User: The target is the addiction module toxin RelE from unclassified Candidatus Omnitrophota: MGARQVVYYVDARGCSPVLSLLQELPAKEQQKILAYVSYLEERGEELRRPISDYVGDKLYELRPGGHRVLYFFMLRGCAVIVHLFRKKTDRLPESEKKIALSRMQDFLRRYREGEVTLEGAAL

The starting nanobody, numbered sequentially along its chain, is: QVQLQESGGGLVQAGSSLRLACAATGSISAFLAIGWYRQAPGKQRGMVAIIERSFLIYYADSVKGRFTISRDNAKNTVYLQMNSLKPEDTATYYCHAQRLNIRGGRVRVEDYWGQGTQVTVSS

Here is the predicted structure of the unmutated complex.
């Protein structure tokens, strides 16, 4: 099993909303989230409950403590992290899922239109 | 600490090409992201092209298909090949890099900027 690629969604202005939020969190929460991202790098699509769960519409959810990380897979098992939020209920709130879906759709549109490409990929 | 130095700017006619270079004082493969922003007088600074995690490339819509970002890890240098230049590409071009660092037990996203290089495209 080779390492999986994990990237952070970057908007049209060049900002990653996930990294912006992450750096505002206390150190223990940051460590927990990054440990789960490392698990995603190691396991990719093999991750299962309780670490990760499928939440529909091509989205997956990492469950690091009191936070949730929403992501999707693109070609070659690359995972794109699109949303980070604090858990307030047991269910994924529709408002949080909508944010993740909007960012995924923006990323996929940009990929189709050549605004996002893979360096050195001969696919 | 990271220092970035741009070169390759100049005055050219519309339709011409230029190649910008950004030399870094650290391994560029260690950055979360490295790339180019530009700012024209009276405008907000805007993203031009970014390499994320050494393989995923983002382009602004206005430059896709005309500009190509690349890198040479052995020289710790990132390049921006700018083809089919237009007067609206006139701006100061800045190299930008991001790293994750641990400071005081906390994870921080650190931003590094070059001094800028002027690109002027005449009709």
């Amino acid at each position: 099993m080779g390492a999986r690629q994990v990237v952070y969604y970057v908007d049209a202005r060049g900002c990653s909303p996930v990294l912006s939020l992450l750096q505002e969190l206390p150190a223990k929460e940051q460590q927990k989230i990054l440990a789960y991202v490392s698990y995603l790098e190691e396991r990719g699509e093999e991750l299962r409950r309780p670490i990760s769960d499928y939440v529909g519409d091509k989205l997956y959810e990492l469950r690091p403590g009191g936070h949730r990380v929403l992501y999707f897979f693109m070609l070659r098992g690359c995972a794109v992290i699109v949303h980070l939020f604090r858990k307030k209920t047991d269910r994924l709130p529709e408002s949080e899922k909508k944010i993740a879906l909007s960012r995924m759709q923006d990323f996929l549109r940009r990929y189709r239109e050549g605004e996002v490409t893979l360096e050195g990929a001969a696919l | 600490q990271v220092q970035l130095q741009e070169s390759g700017g100049g005055l050219v006619q519309a339709g011409s090409s230029l190649r910008l270079a950004c030399a870094a004082t650290g391994s560029i493969s260690a950055f979360l992201a490295i790339g180019w922003y530009r700012q024209a007088p009276g405008k907000q600074r805007g993203m031009v092209a970014i390499i994320e995690r050494s393989f995923l490339i983002y382009y602004a819509d206005s430059v896709k298909g005309r500009f190509t970002i690349s890198r040479d890890n052995a020289k710790n240098t990132v390049y921006l090949q700018m083809n089919s230049l237009k007067p609206e590409d006139t701006a100061t071009y800045y190299c930008h890099a991001q790293r994750l660092n641990i400071r005081g037990g906390r994870v921080r996203v650190e931003d590094y900027w070059g001094q800028g290089t002027q690109v002027t495209v005449s009709s």

All structures and effects on binding here come from computation, not experiment.

Would the binder bind better or worse after Leu32Phe and Phe55Leu?

Advisor: Worse, the predictions say, so the start remains the running best. In CDR1, Leu32 only grazes target Leu19, while Phe32 rests against it and Tyr8. In CDR2, Leu55 keeps Phe55's contacts with target Gln5, Cys78, Leu118 and Glu119 but loses Val7. That loss may outweigh the gain, though the swaps aren't separated.

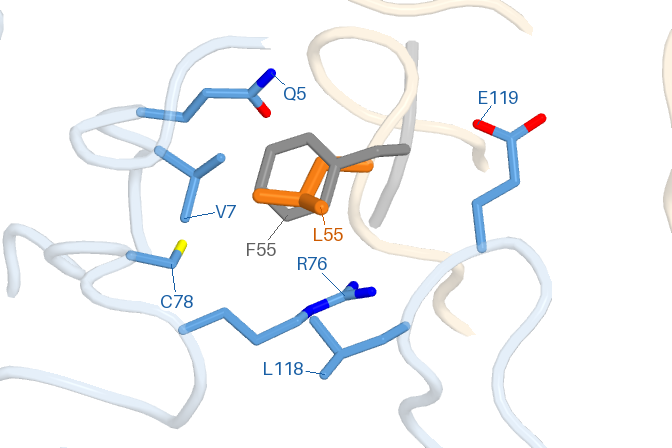
Phe55Leu near target Gln5, Val7, Cys78 and Leu118, with the old side chain gray, the new orange and target residues blue. Dashes in these pictures mark polar contacts in a single prediction; the description keeps to bonds found in a majority of the models.

User: Judge the Ile50Phe variant: does binding drop?

Advisor: Yes, predicted binding drops, and Ile50 stays. This CDR2 residue touches target Gly14, and the ring adds Val10. However, binder Tyr58 loses its hydrogen bond to target Val10 and its contact with Arg110, and binder Lys64 leaves target Gly114. The extra bulk probably disturbs its neighbors.

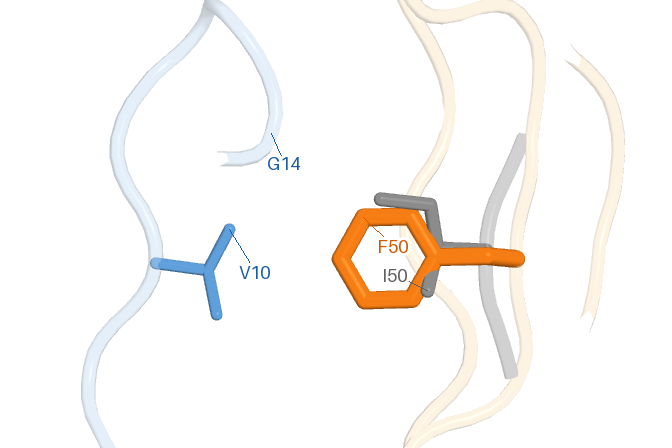
Ile50Phe beside target Val10 and Gly14.

User: Does Glu52Tyr make a better or a worse binder?

Advisor: A far worse one, as modelled, so it is dropped. Glu52 in CDR2 lies against target Val7 and Tyr8, hydrogen-bonding to the latter's backbone. The variant cannot be placed reliably, so crowding by the ring is only a guess.

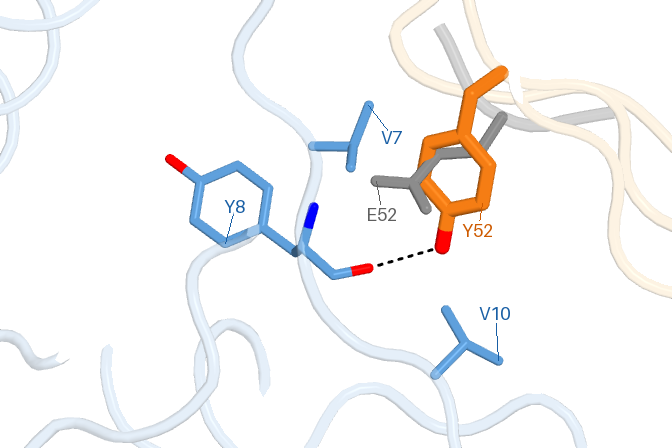
Glu52Tyr with target Val7, Tyr8 and Val10.

User: Suppose someone swaps in Arg53Lys and Ile57Lys. Is that an upgrade?

Advisor: Yes, a predicted upgrade, and both CDR2 swaps enter the running best. Lys53 keeps arginine's salt bridge to target Glu41 and hydrogen bond to Val6, but loses Val7. Lys57 retains the backbone pairing with target Thr117 and adds a salt bridge to Glu119, which isoleucine merely touches. Meanwhile, binder Arg71 loses its bridge to that glutamate, and binder Leu56 leaves target Val116. The new charge pair plausibly helps, but neither swap is tested alone.

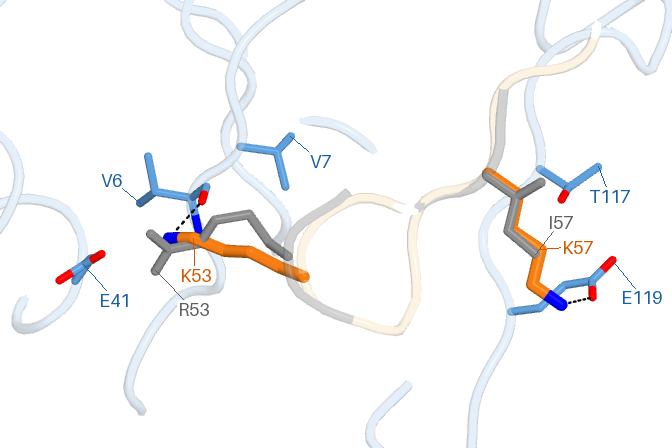
Arg53Lys and Ile57Lys with target Val6, Glu41, Thr117 and Glu119.

User: Evaluate the effect of Leu32Val and Ser54Glu on affinity.

Advisor: Computed affinity increases, and both carry forward. Val32 brushes target Tyr8 as well as Leu19, while Glu54 in CDR2 gives up serine's faint touch on target Glu119. Binder Arg106 gains target Ala27, and binder Lys53 loses its bond to target Val6. These contacts don't explain the gain.

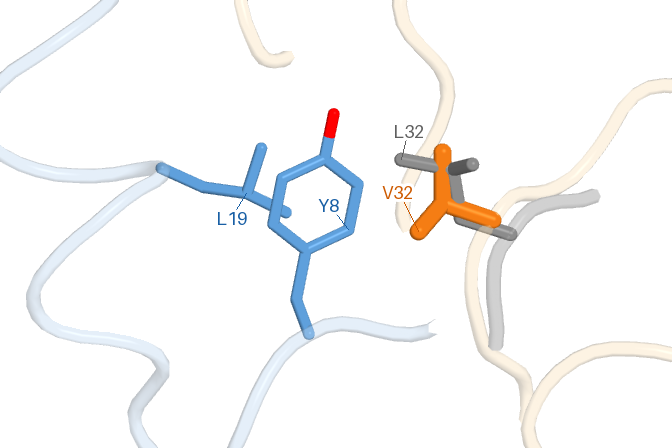
Leu32Val near target Tyr8 and Leu19.

User: Would binding be better or worse after Gly105Lys and Arg106Lys?

Advisor: Neither; it is predicted to be similar, so the running best stands. In CDR3, position 105 bonds to target Gln31 through its backbone with either residue. Lys106 keeps arginine's contacts with target Leu25 and Ala27 but loses the hydrogen bond to Gln23, apparently at little net cost.

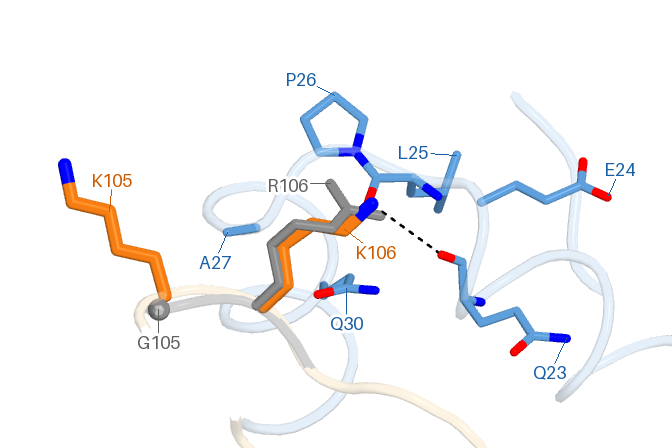
Gly105Lys and Arg106Lys near target Gln23, Leu25 and Ala27.

User: Judge Val107Ile: does binding drop?

Advisor: No, modelled binding holds steady, and Val107 stays in CDR3. Both residues touch target Leu34 and bond to Gln30 through their own backbone. The larger isoleucine adds packing against that glutamine, perhaps offset by binder Arg106 leaving target Ala27.

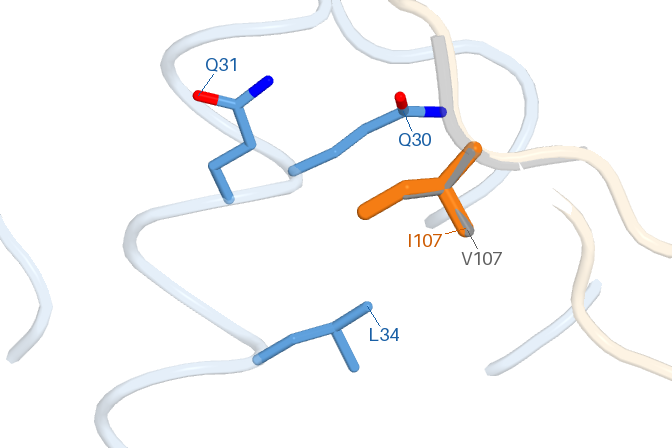
Val107Ile beside target Gln30, Gln31 and Leu34.

User: Do Lys57Thr and Tyr59Gln make a better or a worse binder?

Advisor: A worse binder, by prediction, so neither is kept. Thr57 still pairs with the backbone of target Thr117 but loses both packing and the salt bridge with Glu119. Gln59, also in CDR2, preserves tyrosine's contacts with target Glu115 and adds a hydrogen bond to Thr117. The lost charge pair is the likelier cause, though this trial doesn't isolate it.

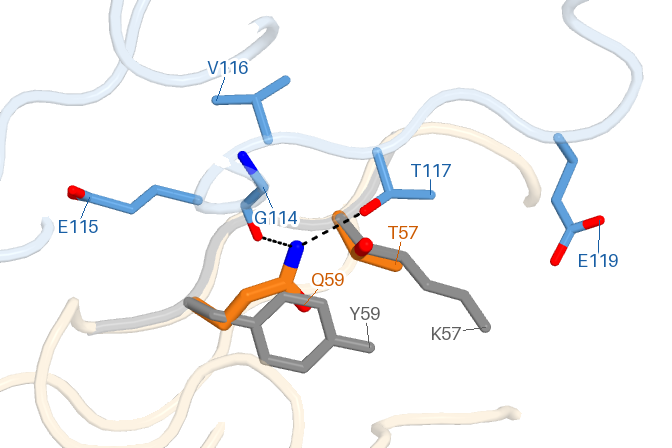
Lys57Thr and Tyr59Gln along target Glu115, Thr117 and Glu119.

User: Suppose Tyr58Phe and Val109Phe go in. Is that an upgrade?

Advisor: No, a predicted downgrade, and both are discarded. Tyr58 in CDR2 nestles among target Val10, Phe107, Arg110 and Val116, and hydrogen-bonds to the backbone of Tyr8 and Val10. Lacking the hydroxyl, Phe58 loses those bonds and the arginine contact. In CDR3, Phe109 keeps valine's packing against target Leu19 and Gln23 and adds a backbone bond to the latter. That leaves the missing hydroxyl as the main suspect.

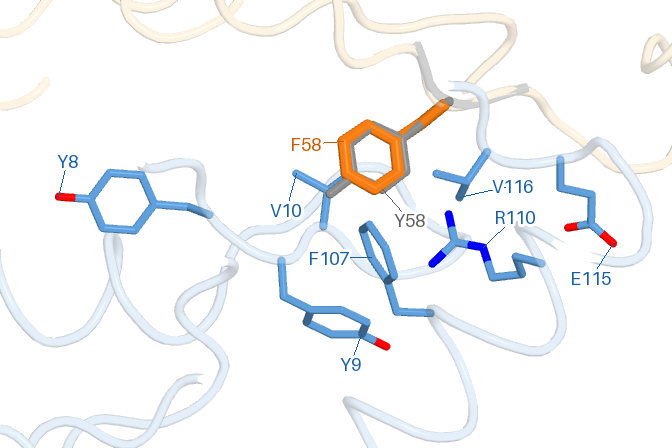
Tyr58Phe among target Tyr8, Val10, Phe107, Arg110 and Val116.

User: Evaluate the effect of Ile50Phe on affinity, now in the current running best.

Advisor: Predicted affinity decreases sharply, so Ile50 stays. The ring trades target Gly14 for Val10, and binder framework residue Met47 loses target Ala12 and Arg13. Binder Tyr58 again loses its bond to target Val10, suggesting that a ring here interferes with the tyrosine's seating.

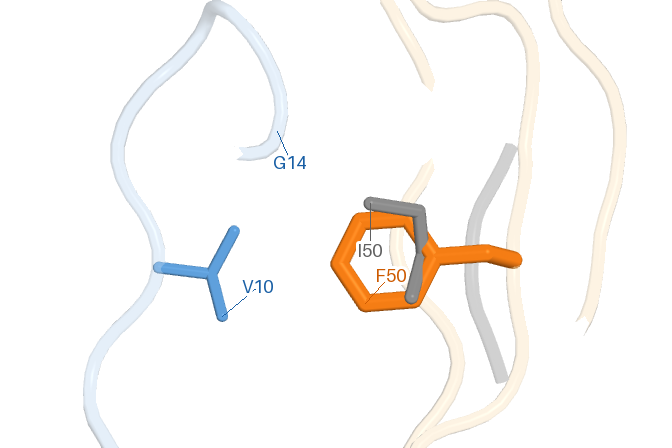
Ile50Phe with target Val10 and Gly14.

User: Would the binder do better or worse after Val32Ala and Tyr58Leu?

Advisor: Far worse, as computed, and neither carries forward. Ala32 loses valine's light touch on the target. Leu58 retains target Val10 and Val116 as packing partners but loses Phe107, Arg110 and the hydrogen bonds. New contacts from binder Lys53 to target Val6 and binder Leu100 to target Leu19 don't compensate. Tyrosine's ring probably matters alongside its hydroxyl, though Ala32 may share the blame.

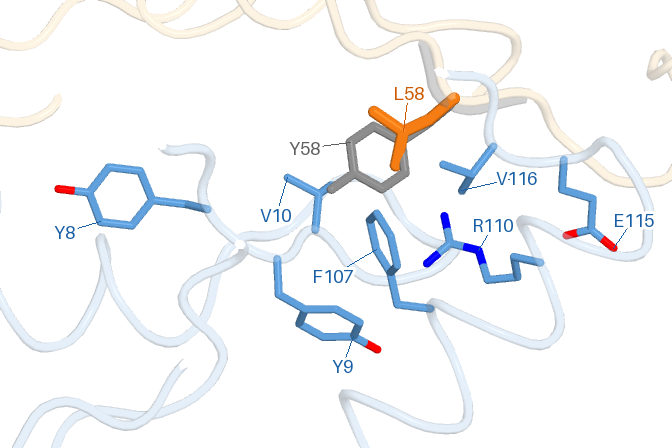
Tyr58Leu among target Val10, Phe107, Arg110 and Val116.

User: Judge Glu52Asp with Tyr59Phe: does binding drop?

Advisor: Yes, it is predicted to drop steeply, leaving the running best unchanged. No dependable pose emerges, so the new contacts are unknown. Aspartate may be too short to reach the backbone of target Tyr8 as Glu52 does. Removing the hydroxyl from binder Tyr59, which lies against target Glu115, could also contribute.

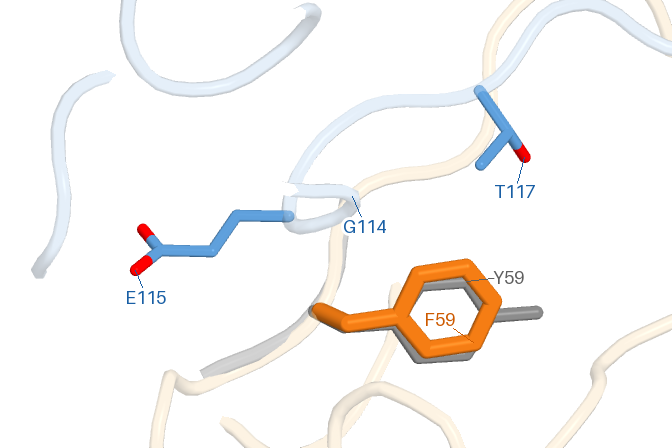
Tyr59Phe near target Gly114, Glu115 and Thr117.

User: Do Leu56His and Arg106Ile give a better or a worse binder?

Advisor: A much worse one is expected, so both are dropped. Leu56 in CDR2 sits in a greasy patch of target Val7, Phe107 and Leu118, which may suit polar histidine poorly. Isoleucine's side chain cannot replace binder Arg106's hydrogen bonds to the backbone of target Gln23 and Leu25. Both explanations are tentative because the variant's placement is uncertain.

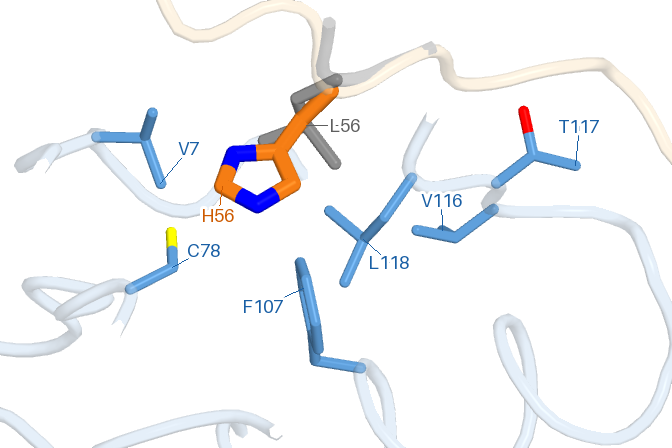
Leu56His, laid onto the earlier design's pose, near target Val7, Phe107 and Leu118.

User: Suppose someone swaps in Glu52Gln. Is that an upgrade?

Advisor: Yes, a computed upgrade, and it joins the running best. Gln52 keeps the packing against target Val7 and Tyr8 and the hydrogen bond, while binder Val32 settles onto target Tyr8 and Leu19. Glutamine offers glutamate's reach without its charge, which may be costly to bury. A need for that size and shape would also fit the tyrosine and aspartate trials.

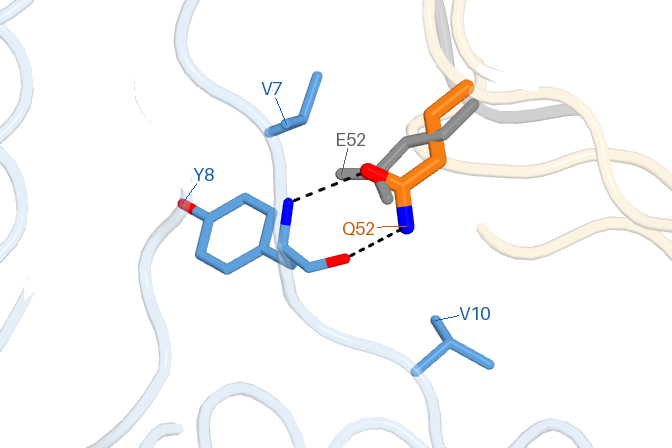
Glu52Gln beside target Val7, Tyr8 and Val10.

User: Evaluate the effect of Phe55Gly and Arg106Ile on affinity.

Advisor: Modelled affinity decreases greatly, so neither stays. Gly55 keeps the backbone bond to target Glu119 but loses all the ring's packing. Ile106 touches target Ala27 instead of bonding to Gln23 and Leu25. Binder Val32, Met47 and Gln52 also shed contacts, while Leu56 and Arg71 regain some. Either swap could drive the decline.

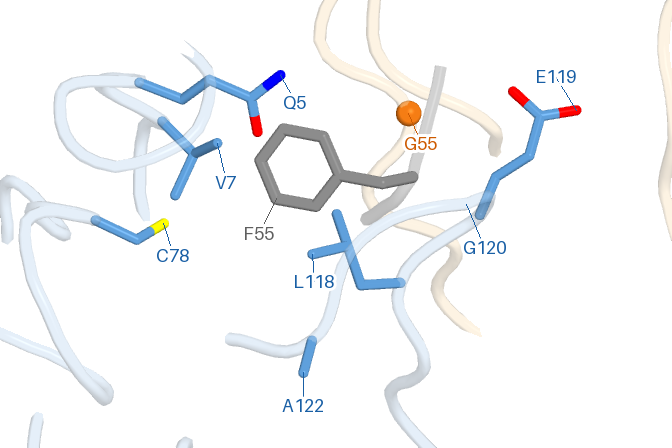
Phe55Gly near target Gln5, Cys78, Leu118 and Glu119.

User: Which design is best overall?

Advisor: The one carrying Leu32Val, Glu52Gln, Arg53Lys, Ser54Glu and Ile57Lys, predicted to bind far better than the start: QVQLQESGGGLVQAGSSLRLACAATGSISAFVAIGWYRQAPGKQRGMVAIIQKEFLKYYADSVKGRFTISRDNAKNTVYLQMNSLKPEDTATYYCHAQRLNIRGGRVRVEDYWGQGTQVTVSS

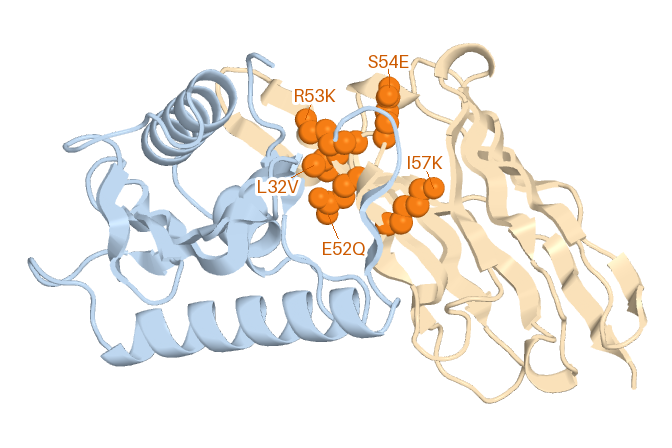
The final complex, with the target pale blue, the binder pale orange and side chains that differ from the start as orange spheres.

User: What does this target want from a binder?

Advisor: The predictions favor a CDR2 whose backbone pairs with target Glu115, Thr117 and Glu119. Its preferred side chains are a neutral amide at 52, an aromatic ring at 55, a hydrophobe at 56, a positive charge at 57 and tyrosine at 58. Of these, only position 52 is tested alone.

CDR3 holds the target's Gln23 to Leu34 stretch largely through hydrogen bonds involving backbone atoms. It tolerates lysines at 105 and 106 and isoleucine at 107.

The predictions disfavor bulky rings at binder positions 50 and 52. Less certainly, since the evidence comes from paired swaps, they argue against shortening 52, shrinking 55, histidine at 56, removing the charge at 57 or hydroxyl at 58, and isoleucine at 106.